# Design review: a minibinder for a bacterial Cro/C1-type HTH protein

The target is a bacterial Cro/C1-type HTH DNA-binding domain-containing protein.

Target sequence: MTDVVALRKCIEDSGMTMVFISNKTGMLRETLYNRLSDKKSDFKASEIIKLSDVLGLSNKERDAIFFANESELNSRTEDEAKEVV

Starting binder sequence: SRSLLEEERNMDSPANVARFLRRHLDIIDRRLRRGRLQIPEPREIVEQGIFASAEEARGRMKDPEKRRRVGRAIRGARRRIRRIIRAARRRAR

Predicted starting complex, target first:
């Protein structure tokens, strides 16, 4: 399961725009935005590799984001969805 | 409409572009001061990553005056990010 809140924060903290990430990964911006807004988003393996590469994620960071614990994810995403930043 | 990602989607005016750039650079500056963000290289790739959406928004504006206002905002923000990165590199020594 993808921890969408952690991924969104990682992207925002990276300093990269969605236009740039879209260009580097080959993912459509609409796809990226839809995946980030959907609590049940699953990324393809190729997408995970490309996003991890663009964002400079370690294996631990990648696994924490894209292979999150389902129970912990549901609790966290509800809390993080209330934050402005 | 409150997250930085949502602001990026809604850059349909020079004012919205300027607001996005200011907020975006504030976040980058904070991350660099805290040591969370590595100093990126090469500088051209960093600037492409930061400014791609604002440049695209400028290109979509048909009004020459709006394009000019966005151009000025981008140039100012490019000066600011260069200062931010330079300061971060000095702190890392």
């Amino acid at each position: 399961m993808t921890d969408v809140v952690a991924l969104r924060k990682c992207i925002e903290d990276s300093g990269m725009t969605m236009v740039f990430i879209s260009n580097k990964t080959g993912m459509l911006r609409e796809t990226l935005y839809n995946r980030l807004s959907d609590k049940k988003s699953d990324f393809k393996a190729s997408e995970i590799i490309k996003l991890s590469d663009v964002l400079g994620l370690s294996n631990k960071e990648r696994d924490a984001i894209f292979f999150a614990n389902e129970s912990e994810l549901n609790s966290r995403t509800e809390d993080e969805a209330k934050e402005v930043v | 409409s409150r997250s930085l990602l949502e602001e990026e989607r809604n850059m349909d005016s020079p004012a919205n572009v300027a607001r996005f750039l200011r907020r975006h650079l504030d976040i980058i500056d904070r991350r660099l001061r805290r040591g969370r963000l590595q100093i990126p290289e090469p500088r051209e790739i960093v600037e492409q990553g930061i400014f791609a959406s604002a440049e695209e928004a400028r290109g979509r504006m048909k009004d020459p005056e709006k394009r000019r206002r966005v151009g000025r905002a981008i140039r100012g923000a490019r000066r600011r990010i260069r200062r931010i990165i330079r300061a971060a590199r000095r702190r890392a020594r």

None of these binders has been made or assayed; their structures and binding outcomes are all computed predictions.

## 1. p.Leu5Tyr + p.Ile50Lys

Leu5, in binder helix 1, rests against target Arg8, Glu12 and Met18, while Ile50, in helix 3, grazes target Gly15 and Thr17. Applied together, the substitutions yield a far looser predicted binder, and the starting design remains the parent sequence. The variant cannot be placed reliably on the target, so neither the bulky ring nor the added charge can be singled out.

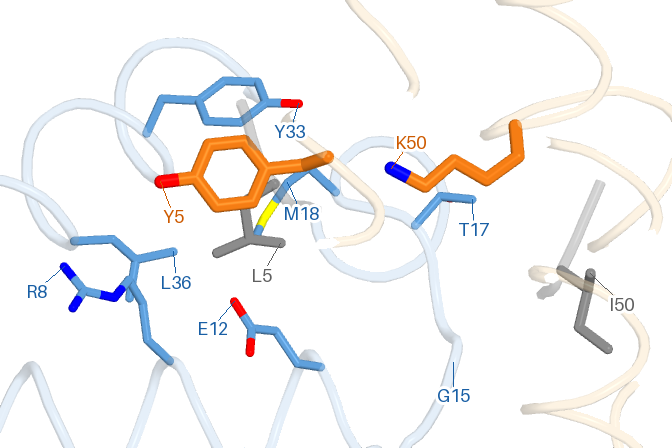
Binder p.Leu5Tyr + p.Ile50Lys, with old side chains in gray, new ones in orange, and target residues including Arg8, Glu12, Thr17 and Met18 in blue. Only one of the repeated predictions is pictured each time, with dashes for its possible hydrogen bonds; the text follows the consensus of the predictions, so the two can differ.

## 2. p.Leu4Asn + p.Gln48Ile

Binder Leu4, in helix 1, contacts target Glu12, and Gln48, in helix 3, lies against target Phe20. Benchmarked against the parent sequence, this variant ranks far lower for predicted binding and is dropped. No dependable binding mode emerges. Losing leucine's nonpolar contact may be responsible, though the two effects are not separated.

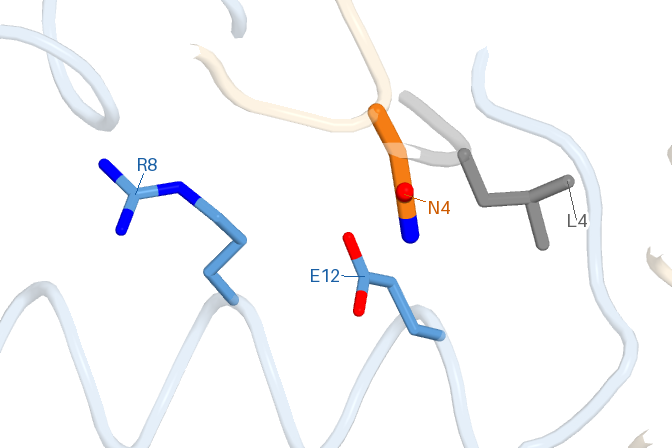
p.Leu4Asn, overlaid on the parent's pose, with target Arg8 and Glu12.

## 3. p.Ile81Leu

Ile81, in binder helix 4, has no lasting contact with the target. The substitution is expected to strengthen the complex and enters the parent sequence. Leucine makes no lasting contact either, so the interface does not explain the gain.

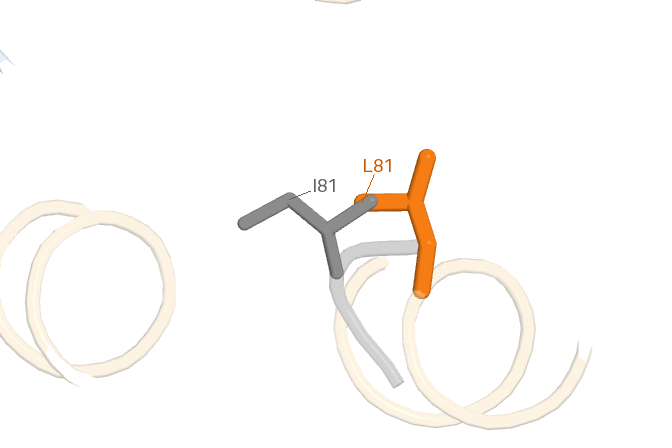
p.Ile81Leu, with no target residue near enough to show.

## 4. p.Ile50Val

Binder Ile50 only brushes Gly15 and Thr17 in a target loop. Prediction places the valine variant above the parent sequence, which it replaces. Val50 settles against target Thr17, and binder Pro40 gains contacts with target Met16 and Phe20. The binder loses Arg9's salt bridge to target Glu30 and Gly49's backbone hydrogen bond to target Thr17. The shorter branched side chain probably fits the loop more snugly.

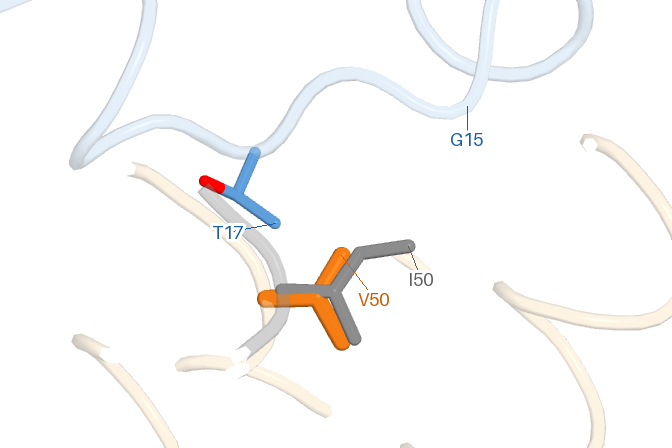
p.Ile50Val beside target Gly15 and Thr17.

## 5. p.His24Lys

His24, in binder helix 2, hydrogen-bonds to the backbone of target Gly15. With lysine, the target is predicted to be held far more weakly, so histidine stays. Lys24 keeps the bond and touches target Gly15 and Thr17, but contacts shift elsewhere. Binder Leu4, Arg31 and Pro40 release target Glu12, Ser14 and Met16 respectively, and binder Arg60 nears the like-charged target Arg29. The long, charged side chain may unsettle the fit, despite some new contacts from helix 3.

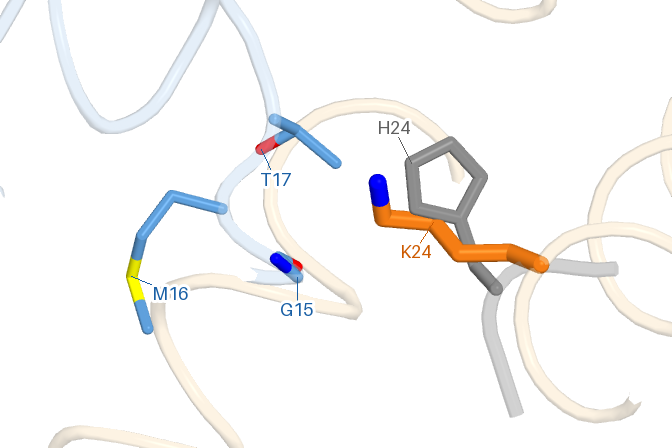
p.His24Lys with target Gly15, Met16 and Thr17.

## 6. p.Ser53Ala

Ser53, in binder helix 3, skims target Val19. Alanine yields a predicted binder about equivalent to the parent sequence and is not kept. Its contact is just as light, suggesting that the serine hydroxyl adds little. Binder Pro40 leaves target Met16 and Phe20 at no evident cost.

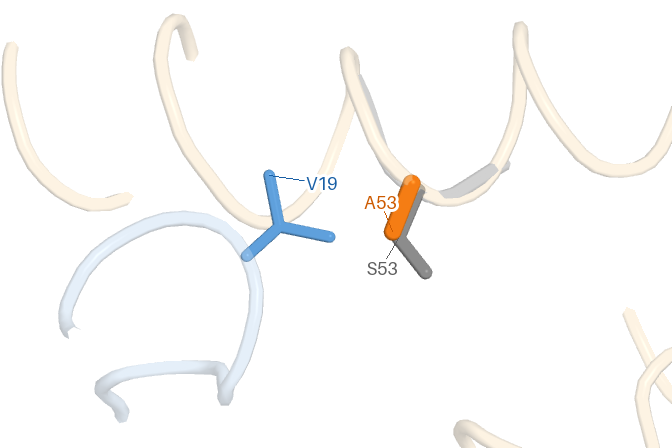
p.Ser53Ala next to target Val19.

## 7. p.Leu5Phe

Binder Leu5 now leans on target Arg8 and Glu12, and its backbone hydrogen-bonds to target Tyr33. The variant ranks about equally with the parent sequence for predicted binding, so leucine stays. Phe5 spreads across target Arg8, Ile11, Glu12, Met18 and Tyr33. This patch seems to have room for an aromatic ring without rewarding the extra coverage.

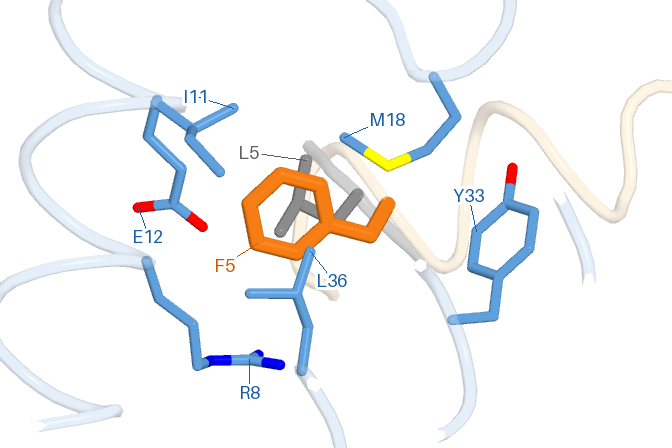
p.Leu5Phe among target Arg8, Ile11, Glu12, Met18 and Tyr33.

## 8. p.Gln48Asp

Binder Gln48 lies against target Phe20. Aspartate is expected to leave the strength of the complex essentially unchanged and is not adopted. It still meets the ring, so this contact apparently tolerates a shorter, charged side chain.

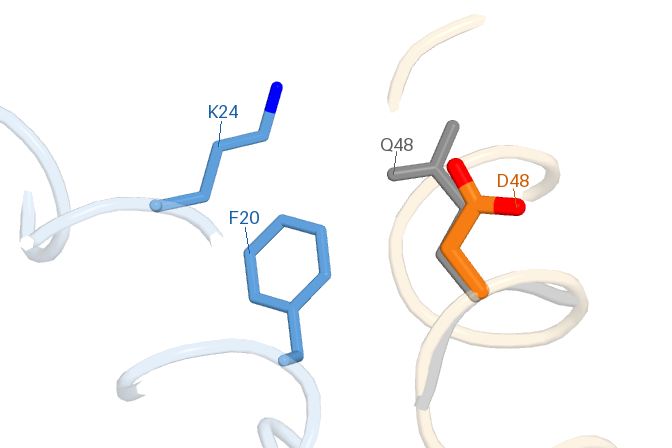
p.Gln48Asp near target Phe20 and Lys24.

## 9. p.Glu8Gln

Glu8, in binder helix 1, sits against target Thr17 and Met18 and hydrogen-bonds to the backbone of target Met18 and Val19. Modelling places the variant roughly level with the parent sequence, which is retained. Gln8 preserves all of this except the bond to Val19. A neutral hydrogen-bonding group of similar shape therefore appears sufficient.

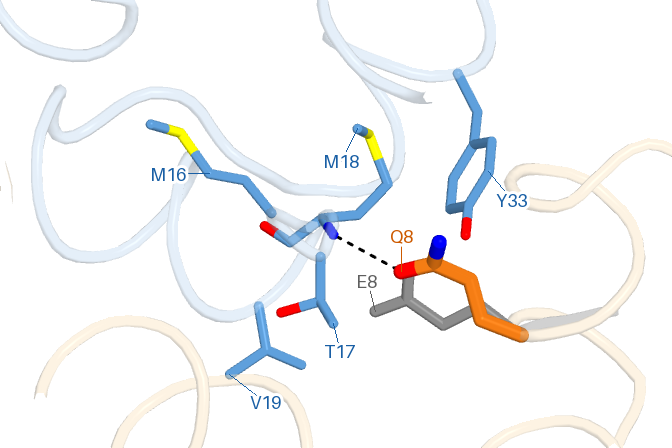
p.Glu8Gln with target Thr17, Met18 and Val19.

## 10. p.Leu5Glu

Binder Leu5 presents a nonpolar side chain to target Arg8 and Glu12. Should glutamate be adopted, the target is expected to be held more weakly, so it is set aside. Glu5 forms no persistent contact, even with the positive target Arg8. A carboxylate is probably costly to bury here and may be repelled by target Glu12.

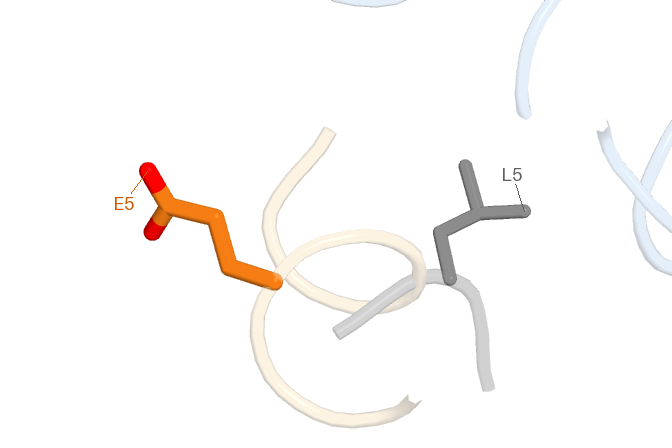
p.Leu5Glu, with the parent overlaid on the variant's pose and no target residue in range.

## 11. p.Leu5Ile + p.Gln48Gly

Binder Leu5 contacts target Arg8, Glu12 and Tyr33, while Gln48 meets target Phe20. The pair yields predicted binding comparable to the parent sequence and is not carried forward. Ile5 nestles among target Arg8, Ile11, Glu12 and Tyr33, whereas Gly48 hardly reaches target Val19, Phe20 and Asn23. Binder Ser3 gains a hydrogen bond to target Glu12, and binder Arg9 a salt bridge to target Glu30. A gain may offset a loss, or both substitutions may be neutral.

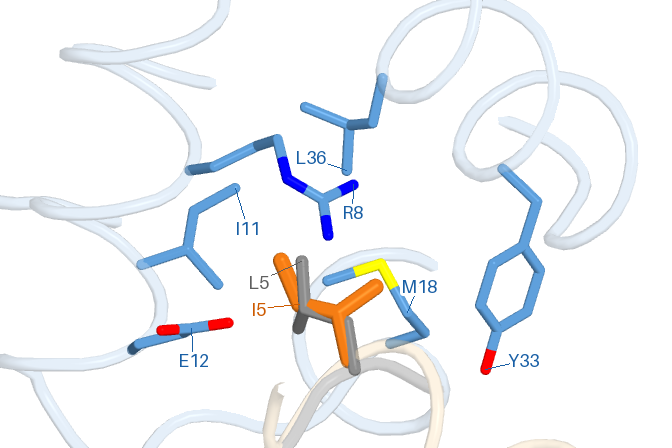
p.Leu5Ile among target Arg8, Ile11, Glu12 and Tyr33.

## 12. p.Leu4Asp

Binder Leu4 lies along target Glu12. Compared with the parent sequence, the variant ranks far lower for computed binding and is discarded. It has no reliable bound position. The likely cause is that aspartate removes a nonpolar contact and brings two negative charges together.

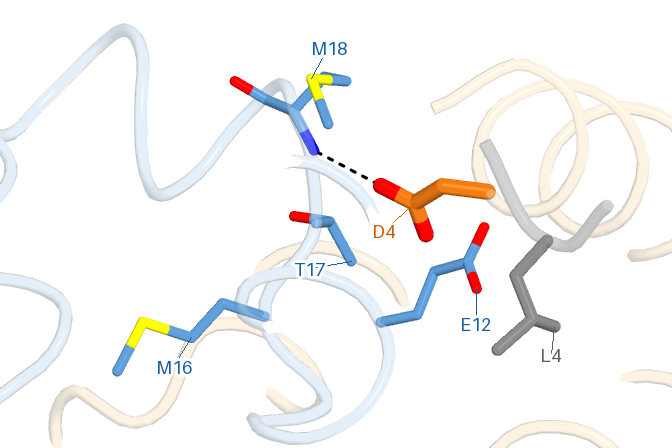
p.Leu4Asp with target Glu12, Met16, Thr17 and Met18.

## 13. p.Ala52Ile

Ala52, in binder helix 3, makes glancing contact with target Val19. Isoleucine is expected to leave the complex about as stable as before, and alanine stays. Ile52 meets that valine more fully, but added nonpolar bulk here seems to bring little.

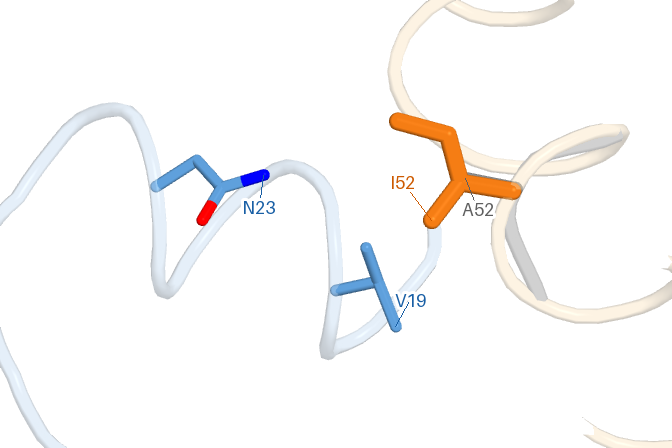
p.Ala52Ile beside target Val19 and Asn23.

## 14. p.Glu44Tyr

Glu44, in binder helix 3, touches target Phe20 and forms a salt bridge with target Lys24. Prediction places the variant below the parent sequence, so glutamate is kept. Tyr44 contacts both residues but cannot pair charges, and binder Pro40 leaves target Met16 and Phe20. The lost salt bridge is the likelier cause, since variant 6 tolerates the same Pro40 losses.

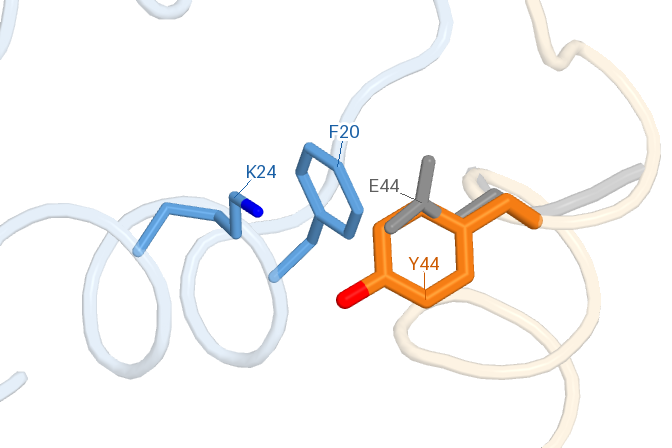
p.Glu44Tyr facing target Phe20 and Lys24.

## 15. p.Leu5Ile + p.Pro42Ala

Binder Leu5 contacts target Arg8, Glu12 and Tyr33, while Pro42, in helix 3, has no stable target contact. With both substitutions, the target is predicted to be held more tightly, and the variant becomes the parent sequence. Ile5 again adds target Ile11, binder Ser3 hydrogen-bonds to target Glu12, and binder Pro40 loses its contacts. Ala42 stays off the interface but may favor the helix. Neither substitution is tried alone, so the credit belongs to the pair.

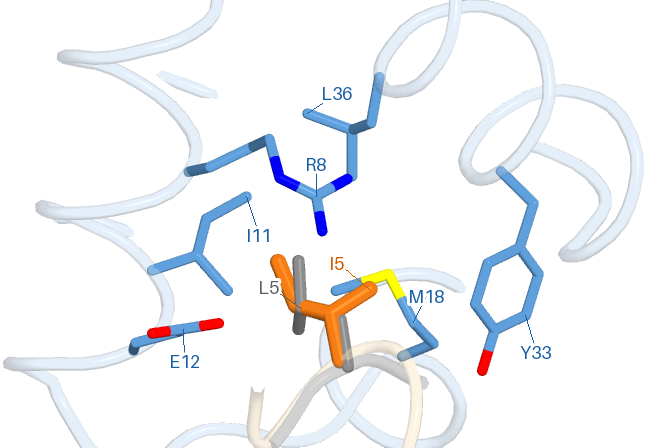
p.Leu5Ile with target Arg8, Ile11, Glu12 and Tyr33.

## 16. p.Arg36Asp

Arg36, in a binder loop, makes no sustained target contact. Reversing its charge yields a predicted binder on a par with the parent sequence, which stands. Asp36 finds no partner either, suggesting that charge matters little here. Binder His24 and Gln48 lose packing against target Gly15 and Phe20 respectively, without apparent penalty.

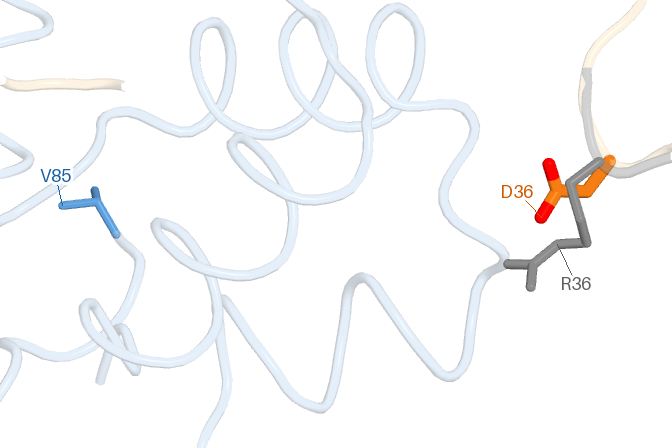
p.Arg36Asp with target Val85.

## 17. p.Glu8Phe

Binder Glu8 rests on target Thr17 and Met18 and hydrogen-bonds to the backbone of target Met18 and Val19. Benchmarked against the parent sequence, the variant ranks lower for predicted binding and is dropped. Phe8 touches target Met18, Val19 and Arg29 but makes neither bond. Binder Leu4 also loses a backbone hydrogen bond to target Glu12, and His24 its packing against target Gly15. Since glutamine is tolerated, this stretch of target backbone probably needs a polar partner.

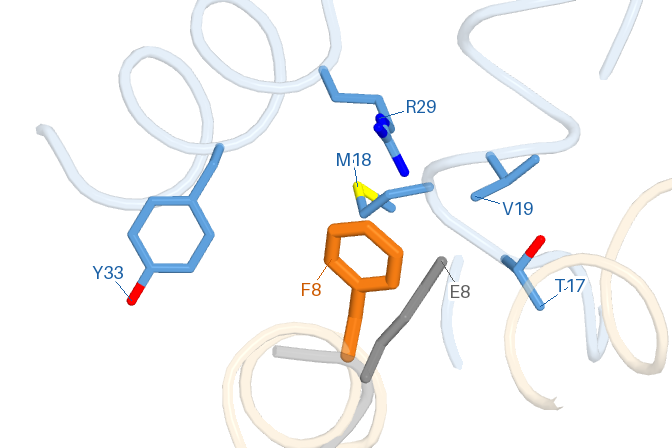
p.Glu8Phe among target Thr17, Met18, Val19 and Arg29.

## The final design and what the target wants

The best design carries p.Leu5Ile + p.Pro42Ala + p.Ile50Val + p.Ile81Leu. Its predicted binding is far better than that of the starting design, and its interface is modelled with confidence.

Final binder sequence: SRSLIEEERNMDSPANVARFLRRHLDIIDRRLRRGRLQIPEAREIVEQGVFASAEEARGRMKDPEKRRRVGRAIRGARRRLRRIIRAARRRAR

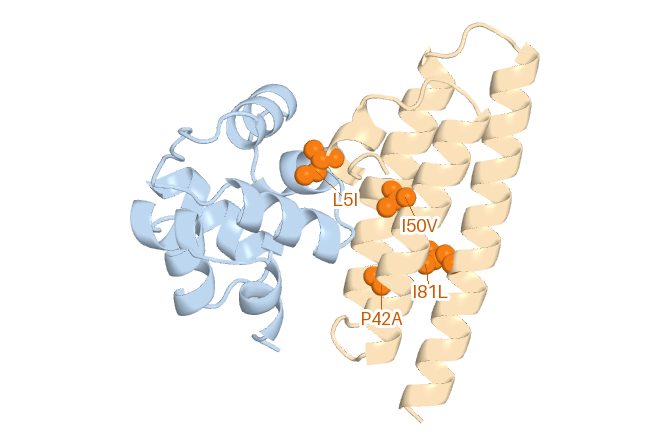
The final complex, with the target pale blue, the binder pale orange and side chains that differ from the start as orange spheres.

The predictions favor nonpolar side chains at binder positions 4 and 5, with Leu4 against target Glu12 and Ile5 among target Arg8, Ile11, Glu12 and Tyr33. Leucine and phenylalanine also serve at position 5, while acidic residues are disfavored at both.

Around the target's Gly15 to Val19, they favor backbone hydrogen bonds and compact packing. That means glutamate or glutamine over phenylalanine at binder position 8, histidine over lysine at 24, and valine over isoleucine at 50.

Along binder helix 3, they favor keeping Glu44 paired with target Lys24, a role tyrosine cannot fill. Binder Ile45 covers target Met16 and Phe20, and Glu56 pairs with target Arg29, though neither is varied. Binder positions 36, 48, 52 and 53 accept the single substitutions tried without predicted benefit, while Leu81 shows that a residue outside the interface can still improve modelled binding.